# Designing a minibinder for a Draconibacterium aspartyl protease

The target was an aspartyl protease from Draconibacterium.

Target sequence: MRTKIPIDIIELESSNYHLILPTQFEGSETAYWVIDTGASKSVFDKNQAEFIWSEEEGTEELHAANMSEEPLKTSLGIIKPLFFGKLKVGNMKVALMDMDHINELYQKVSDYKICGLLGSDFLLKYNAVIDYKRRVLKLSE

Starting binder sequence: QEFEHSFSILFQLMLLAAKTFYLKNVKKKGKKKLTFEEFSSYLSSISGLSEKELKRLYRVFQKFFQQ

A model of the two together, with the target as the first chain:
């Protein structure tokens, strides 16, 4: 299956562009994600607990560009199924982090509240193509 | 003031969150610098960073936001 998800590009500070895309949890409002090609693991806001199906069977290692070889120590979660356009994604494993203070940053420049960051694990799994010209994320399986 | 473009989005967001905390709680109150203890206490409340990672992040924070 192939799907295209619209991307909104916002500037948090001078030359700091972040790519935001909409997803849909069943029976809920749109949930927004930021693309993070520099992170090995996708992250979800632990404070949005209504979308977390199960929490934690160990400590997950999170590696981000320019953080050292010591990974973040954080809990794991599995989030409820959600739609990236027509693509239904189930049993998505995520690192759980408190994103309240991060969302304060986004609230200063936009109306977005983000639910998480899409890392390389997701982007590789779904063969992601970021199309800046057409402002879409292309996913396939 | 130029921000490093090679950082992950997560790393950039943590630096920007620390900057906001600094401006609201340290500089506004007449202090000139956020200590590592204050910095690490704040960021550890929102992340599971090790002390080594927090020190590295603090060095970047000092360079760009406390100079």
């Amino acid at each position: 299956m192939r799907t295209k998800i619209p991307i909104d590009i916002i500037e948090l500070e001078s030359s700091n562009y972040h790519l935001i895309l909409p997803t849909q949890f069943e029976g809920s409002e749109t949930a927004y994600w930021v693309i993070d090609t520099g992170a090995s693991k996708s992250v979800f806001d632990k404070n949005q607990a209504e979308f977390i199906w199960s929490e934690e069977e160990g400590t997950e290692e999170l590696h981000a560009a320019n953080m050292s070889e010591e990974p973040l120590k954080t809990s794991l979660g599995i989030i409820k199924p959600l739609f990236f356009g027509k693509l239904k994604v189930g049993n998505m494993k995520v690192a759980l982090m408190d994103m309240d203070h991060i969302n304060e940053l986004y609230q200063k420049v936009s109306d977005y509240k983000i639910c998480g960051l899409l890392g390389s694990d997701f982007l590789l799994k779904y063969n992601a193509v970021i199309d800046y010209k057409r402002r879409v994320l292309k996913l396939s399986e | 003031q130029e921000f490093e473009h090679s950082f992950s989005i997560l790393f950039q967001l943590m630096l920007l969150a620390a900057k906001t905390f600094y401006l609201k709680n340290v500089k506004k109150k007449g202090k000139k610098k956020l200590t590592f203890e204050e910095f690490s206490s704040y960021l550890s409340s929102i992340s599971g960073l090790s002390e080594k990672e927090l020190k590295r992040l603090y060095r970047v924070f000092q360079k760009f936001f406390q100079q």

Every structure and outcome here was computed, with binding judged from models of the complex rather than measured.

## The first helix and its surroundings

Round 1 introduced A17V in the binder's first helix, and the variant ranked far higher than the starting design. Alanine had only grazed the target's L105, whereas valine settled against H101 and I102 on the same target helix. The larger, branched side chain probably filled spare room. The binder also shifted, bringing its S8 against target A39 and easing its Y42 away from H101. A17V was carried forward.

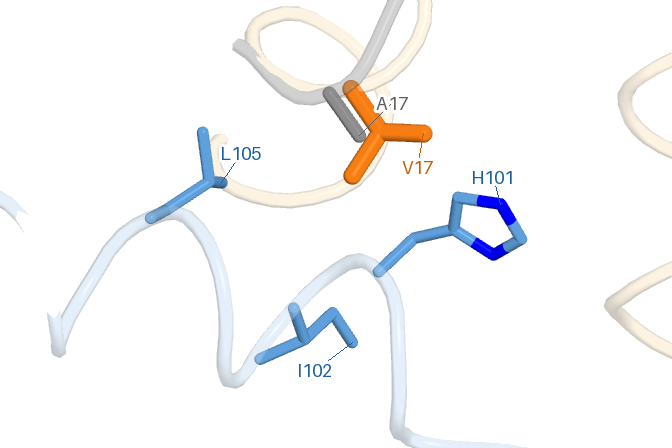
A17V beside target H101, I102 and L105, with the old side chain gray, the new one orange and target residues blue. Dashes in these pictures mark polar contacts in a single prediction; the text counts only contacts that most of the models share.

Round 2, E2M+L10Q+M14R+E53R, scored far below the best design so far and was dropped. No reliable binding pose emerged, so we had only the old contacts to reason from. Binder L10 had rested on target M97 and L117, and M14 had brushed M97 and I102. Glutamine and arginine probably suited that oily surface poorly, although neither was tested alone.

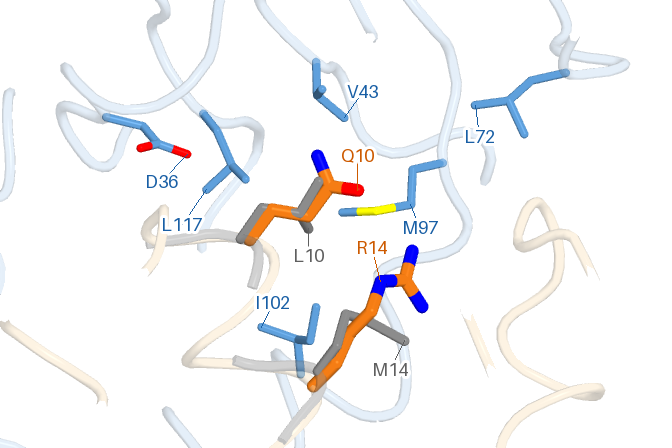
L10Q and M14R, with target residues including D36, M97, I102 and L117.

With E2K+S8N+I9E+L13F, round 3 was expected to give a far weaker binder, and the complex could not be modelled with confidence. Binder I9 had lain against target H18 and D36, so glutamate risked placing a negative charge beside an aspartate. Binder L13 had nestled among target H18, I102, Y106 and L117, where a rigid phenyl ring may not have fitted. Nothing was kept.

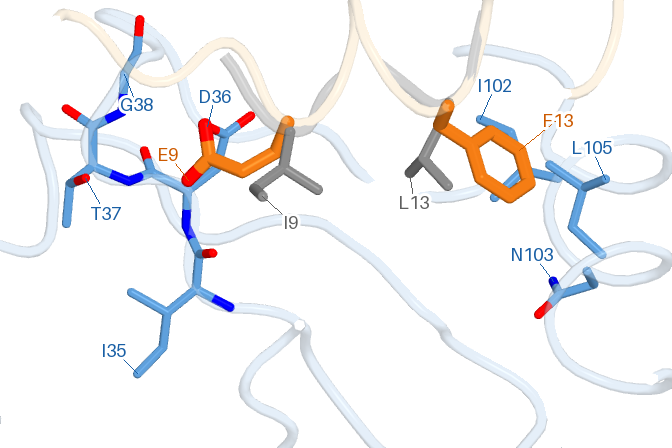
I9E and L13F laid onto the earlier design's pose, with target D36, G38, I102 and L105.

Round 4 combined E2K+K19E+G48N and ranked about level, leaving the best design so far unchanged. Binder K19 had formed a salt bridge with target E13, and glutamate put like charges together instead. Meanwhile N48, in the loop after the second helix, gained a hydrogen bond to the backbone of target L96. These effects may have cancelled, or both may have been small. Position 2 stayed out of steady contact.

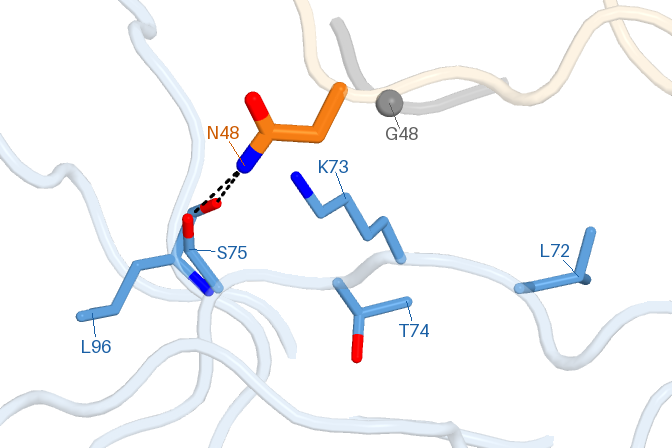
G48N near target L72, K73, T74, S75 and L96.

Next came E2N+L13A+L49K in round 5, which ranked far lower and was discarded. The binder found no convincing placement. Of the residues replaced, only L13 had been well packed: E2 had no stable partner, and L49 merely skimmed target L72. The likeliest explanation was that alanine was too short to fill the space among target H18, I102, Y106 and L117.

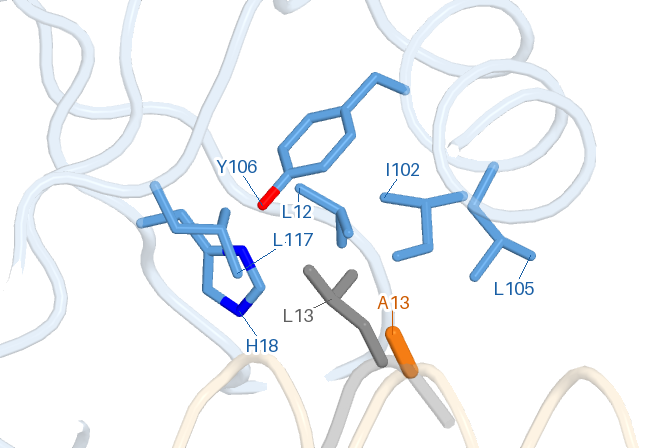
L13A among target H18, I102, L105, Y106 and L117.

## The surfaces around target M97 and L105

Round 6 made the single mutation S47A and scored about the same as the best design so far. In this binder loop, serine had made only glancing contact with target M97, while alanine packed against it. A methyl group is a reasonable neighbour for methionine, but the new contact brought no clear benefit, and serine stayed.

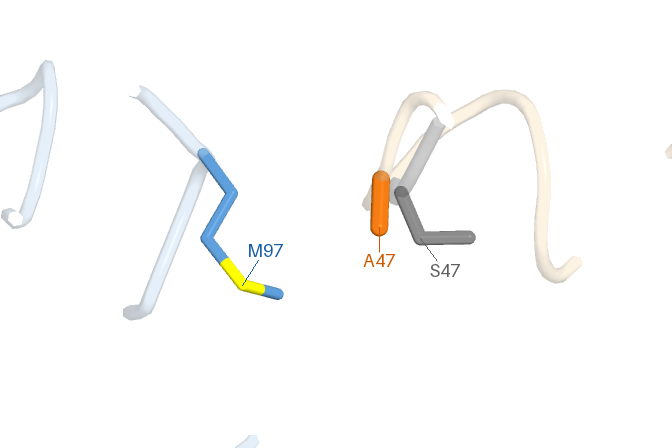
S47A next to target M97.

Round 7 tried E2D+L10H+L16Y, which scored far below the best design so far and was set aside. Here the contacts did not explain the result. Binder H10 kept leucine's backbone hydrogen bond to target D36 and its packing against M97 and L117. Binder Y16 still lay against target E13 and L105, and even added a hydrogen bond to N16. Burying a polar histidine may have been costly, but its effect could not be separated from the others.

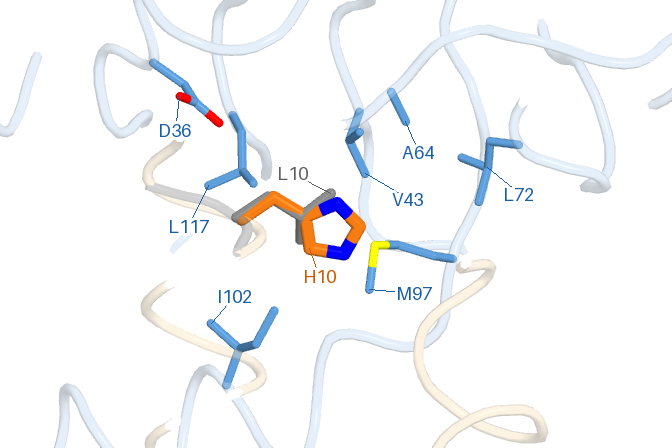
L10H, with target residues including D36, M97, I102 and L117.

The round 8 variant, E2D+L16D+Y42V+S50D, was expected to be a far weaker binder and went no further. Its pose was too uncertain to interpret. Binder L16 had leaned on target E13 and L105, so aspartate plausibly removed hydrophobic packing while bringing an acid near another acid. Y42V also took an aromatic ring from the second helix, near target H101, which may have contributed.

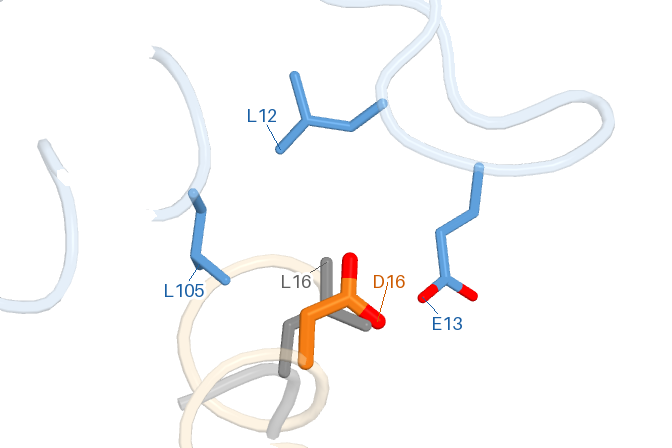
L16D laid onto the earlier design's pose, beside target L12, E13 and L105.

## The rim at target N16 and K108

Round 9 brought E2S+Q12R+T20E+Y42F, and it ranked higher. Binder T20 had hardly reached target L105, but glutamate formed a salt bridge with K108. Binder F42 packed against target H101, which tyrosine had only brushed. R12 stayed in faint contact with target N16, and S2 had no steady partner.

Elsewhere, binder I46 gained a hydrogen bond between its backbone and that of target D98, and S50 met target E70. The charge pair and closer ring packing were plausible contributors, though neither was isolated. All four mutations entered the best design so far.

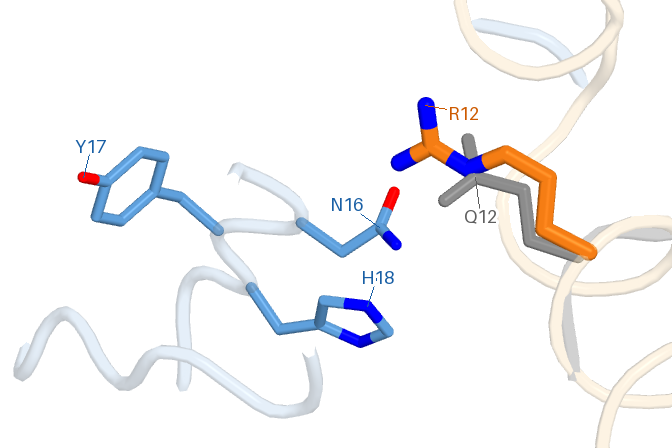
Q12R beside target N16, Y17 and H18.

In round 10, R12K left the ranking essentially unchanged. Lysine, like arginine, only grazed target N16 from the binder's first helix. Both side chains are long and positively charged, and with so little contact the target apparently had little means of telling them apart. Arginine was retained.

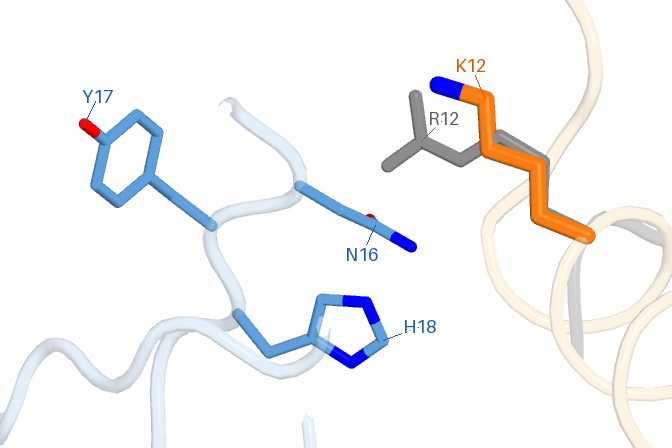
R12K beside target N16, Y17 and H18.

## The target loops around D36 and E70

Round 11, H5G+I9V+S47A, scored above the best design so far, and all three mutations were adopted. Binder V9 preserved the backbone hydrogen bond and packing with target D36, while giving up isoleucine's contact with H18. A47 again rested on target M97, and position 5 had no lasting contact before or after. Since S47A alone had made little difference earlier, the gain may have come from the other mutations or from the combination. The contacts did not settle it.

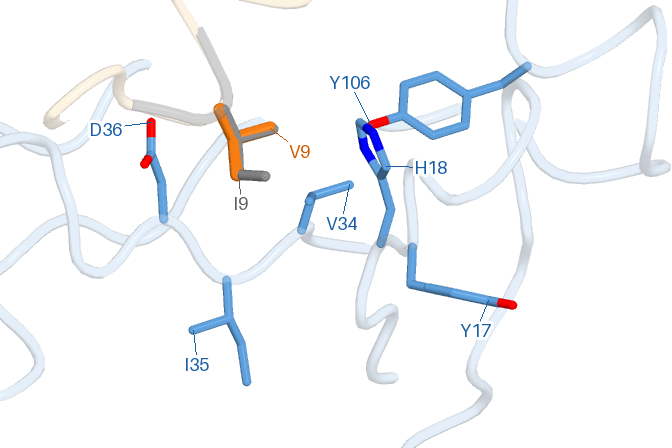
I9V, with target residues including H18, V34, D36 and Y106.

Round 12 placed K52W in the binder's third helix, and the variant ranked about the same. Lysine had skimmed target E69 and E70, whereas tryptophan made no consistent contact, so its large ring presumably had nothing to offer there. Target L117 also traded binder L13 for V9 as a packing partner. The mutation was not kept.

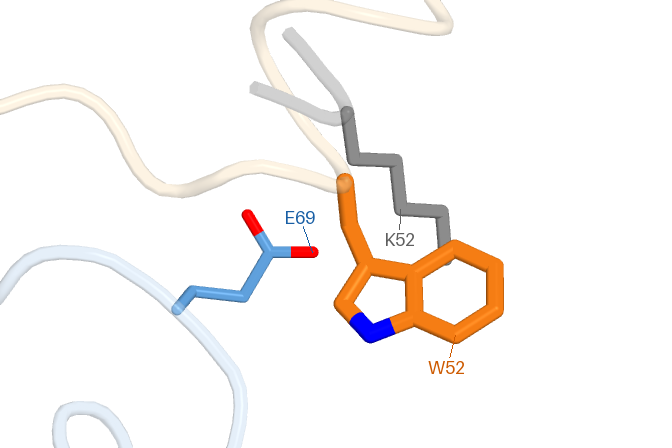
K52W near target E69.

## The second helix, its loop and the neighbouring core

V9M+I46E+G48H, in round 13, ranked far lower and was rejected. At the end of the second helix, binder I46 had packed against target D98 and H101 and shared a backbone hydrogen bond with D98. Glutamate still packed against H101 and hydrogen-bonded to it, but lost that backbone link and put its charge close to D98.

Binder M9 reached target H18, and H48 met K73. However, the binder lost the packing of L13 on L117 and of A47 on M97, and its E20 came near target E13. Charge repulsion was a plausible cause, though the bulkier residues at 9 and 48 could have shared the blame.

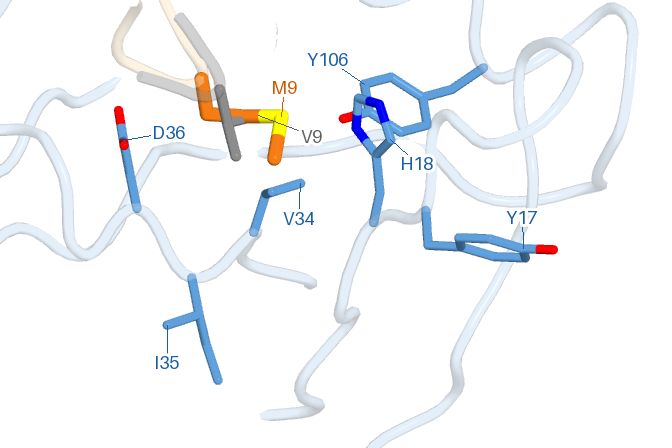
V9M, with target residues including H18, V34, D36 and Y106.

Round 14 tested S8R+L10N+L16Q+I46Y, and a far weaker binder was expected, so none of it was retained. No dependable pose was found. Binder S8 had fitted closely against target G38 and A39, where arginine may have been too large. L10 and L16 both became polar, probably sacrificing hydrophobic packing, and tyrosine at 46 may have crowded target D98 and H101.

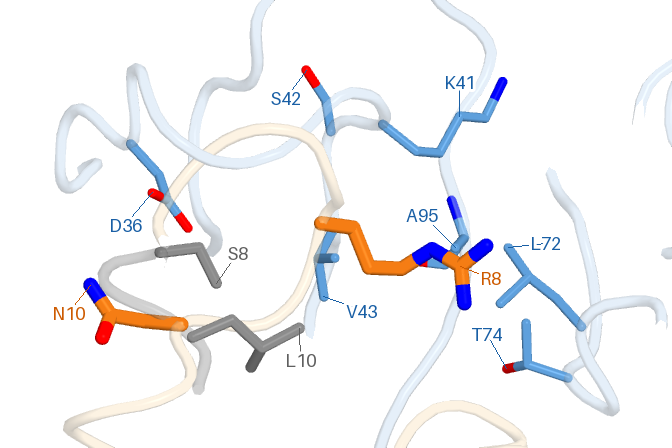
S8R and L10N laid onto the earlier design's pose, with target D36, K41, V43 and L72.

Round 15 made E4G+I46M+G48N, which ranked higher and became the best design so far. Binder M46 kept the backbone hydrogen bond with target D98 and the packing on H101, though it no longer packed against D98. N48 hydrogen-bonded to the backbone of target K73, which glycine had only brushed. Position 4 remained without a steady partner.

Target L117 again switched from binder L13 to V9, and binder K19 lost its salt bridge with E13. The new hydrogen bond may have helped, but G48N had also appeared in the neutral round 4, so any benefit may have depended on its companions.

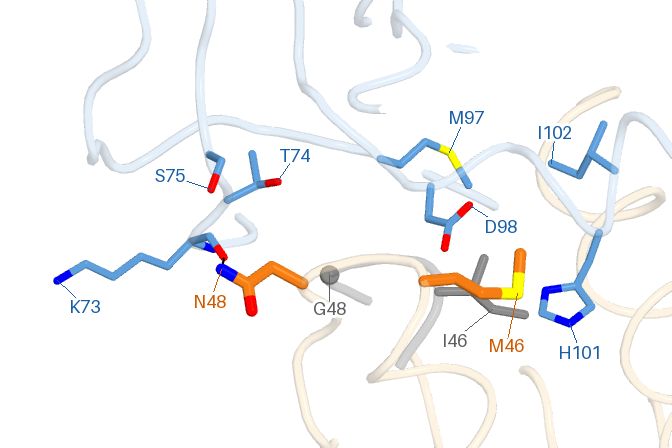
I46M and G48N, with target residues including K73, M97, D98 and H101.

## The far end of the first helix

Round 16, K28E, scored on a par with the best design so far and was not adopted. Neither lysine nor glutamate made steady contact with the target, which probably explained why even a charge reversal mattered so little.

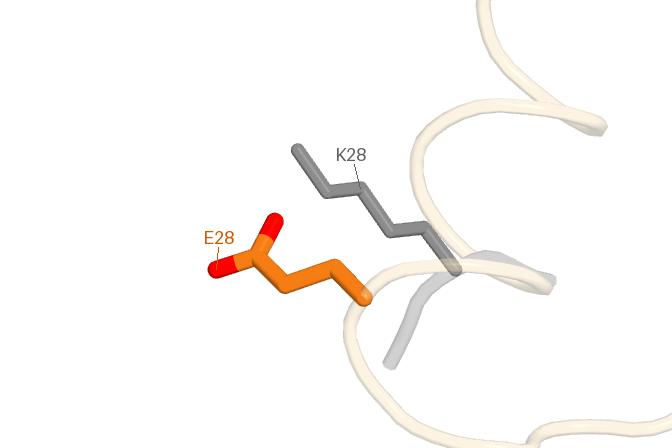
K28E on the binder, with no target residue close enough to be drawn.

## The whole interface

The best design overall came from round 15 and ranked far higher than the start, with a confidently predicted interface. It carried E2S+E4G+H5G+I9V+Q12R+A17V+T20E+Y42F+I46M+S47A+G48N.

Final binder sequence: QSFGGSFSVLFRLMLLVAKEFYLKNVKKKGKKKLTFEEFSSFLSSMANLSEKELKRLYRVFQKFFQQ

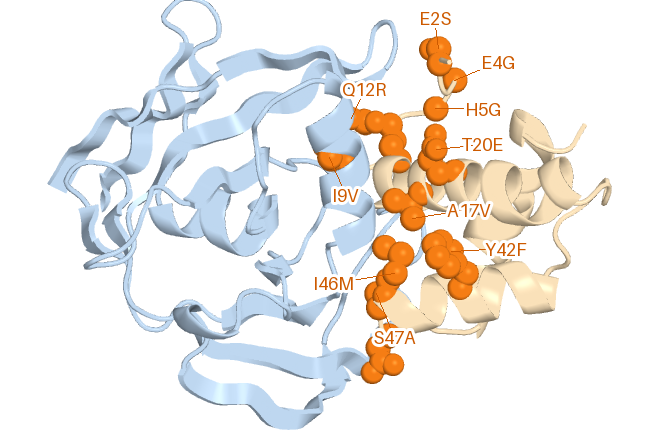
The final complex, with the target pale blue, the binder pale orange and side chains that differ from the start as orange spheres.

So what did this target want? The predictions favored a first helix with an aliphatic face. Binder V9 and L10 offered backbone hydrogen bonds to target D36, with L10 resting on M97 and L117. Binder L13, L16 and V17 covered the target helix from H101 to Y106. Valine in place of alanine at 17 was the only gain traced to a single mutation.

Around that core, the favored combinations had an acid at binder position 20 facing target K108, phenylalanine at 42 and methionine at 46 against H101, alanine at 47 on M97, and asparagine at 48 reaching the K73 backbone. They also preserved a small serine at 8 and the backbone link from 46 to target D98.

The predictions disfavored combinations that made binder positions 10 or 16 more polar, shrank or enlarged L13, or placed acids at 9 or 46, beside target D36 and D98. Extra hydrogen bonds did not rescue the variants that gained them while disturbing these hydrophobic positions.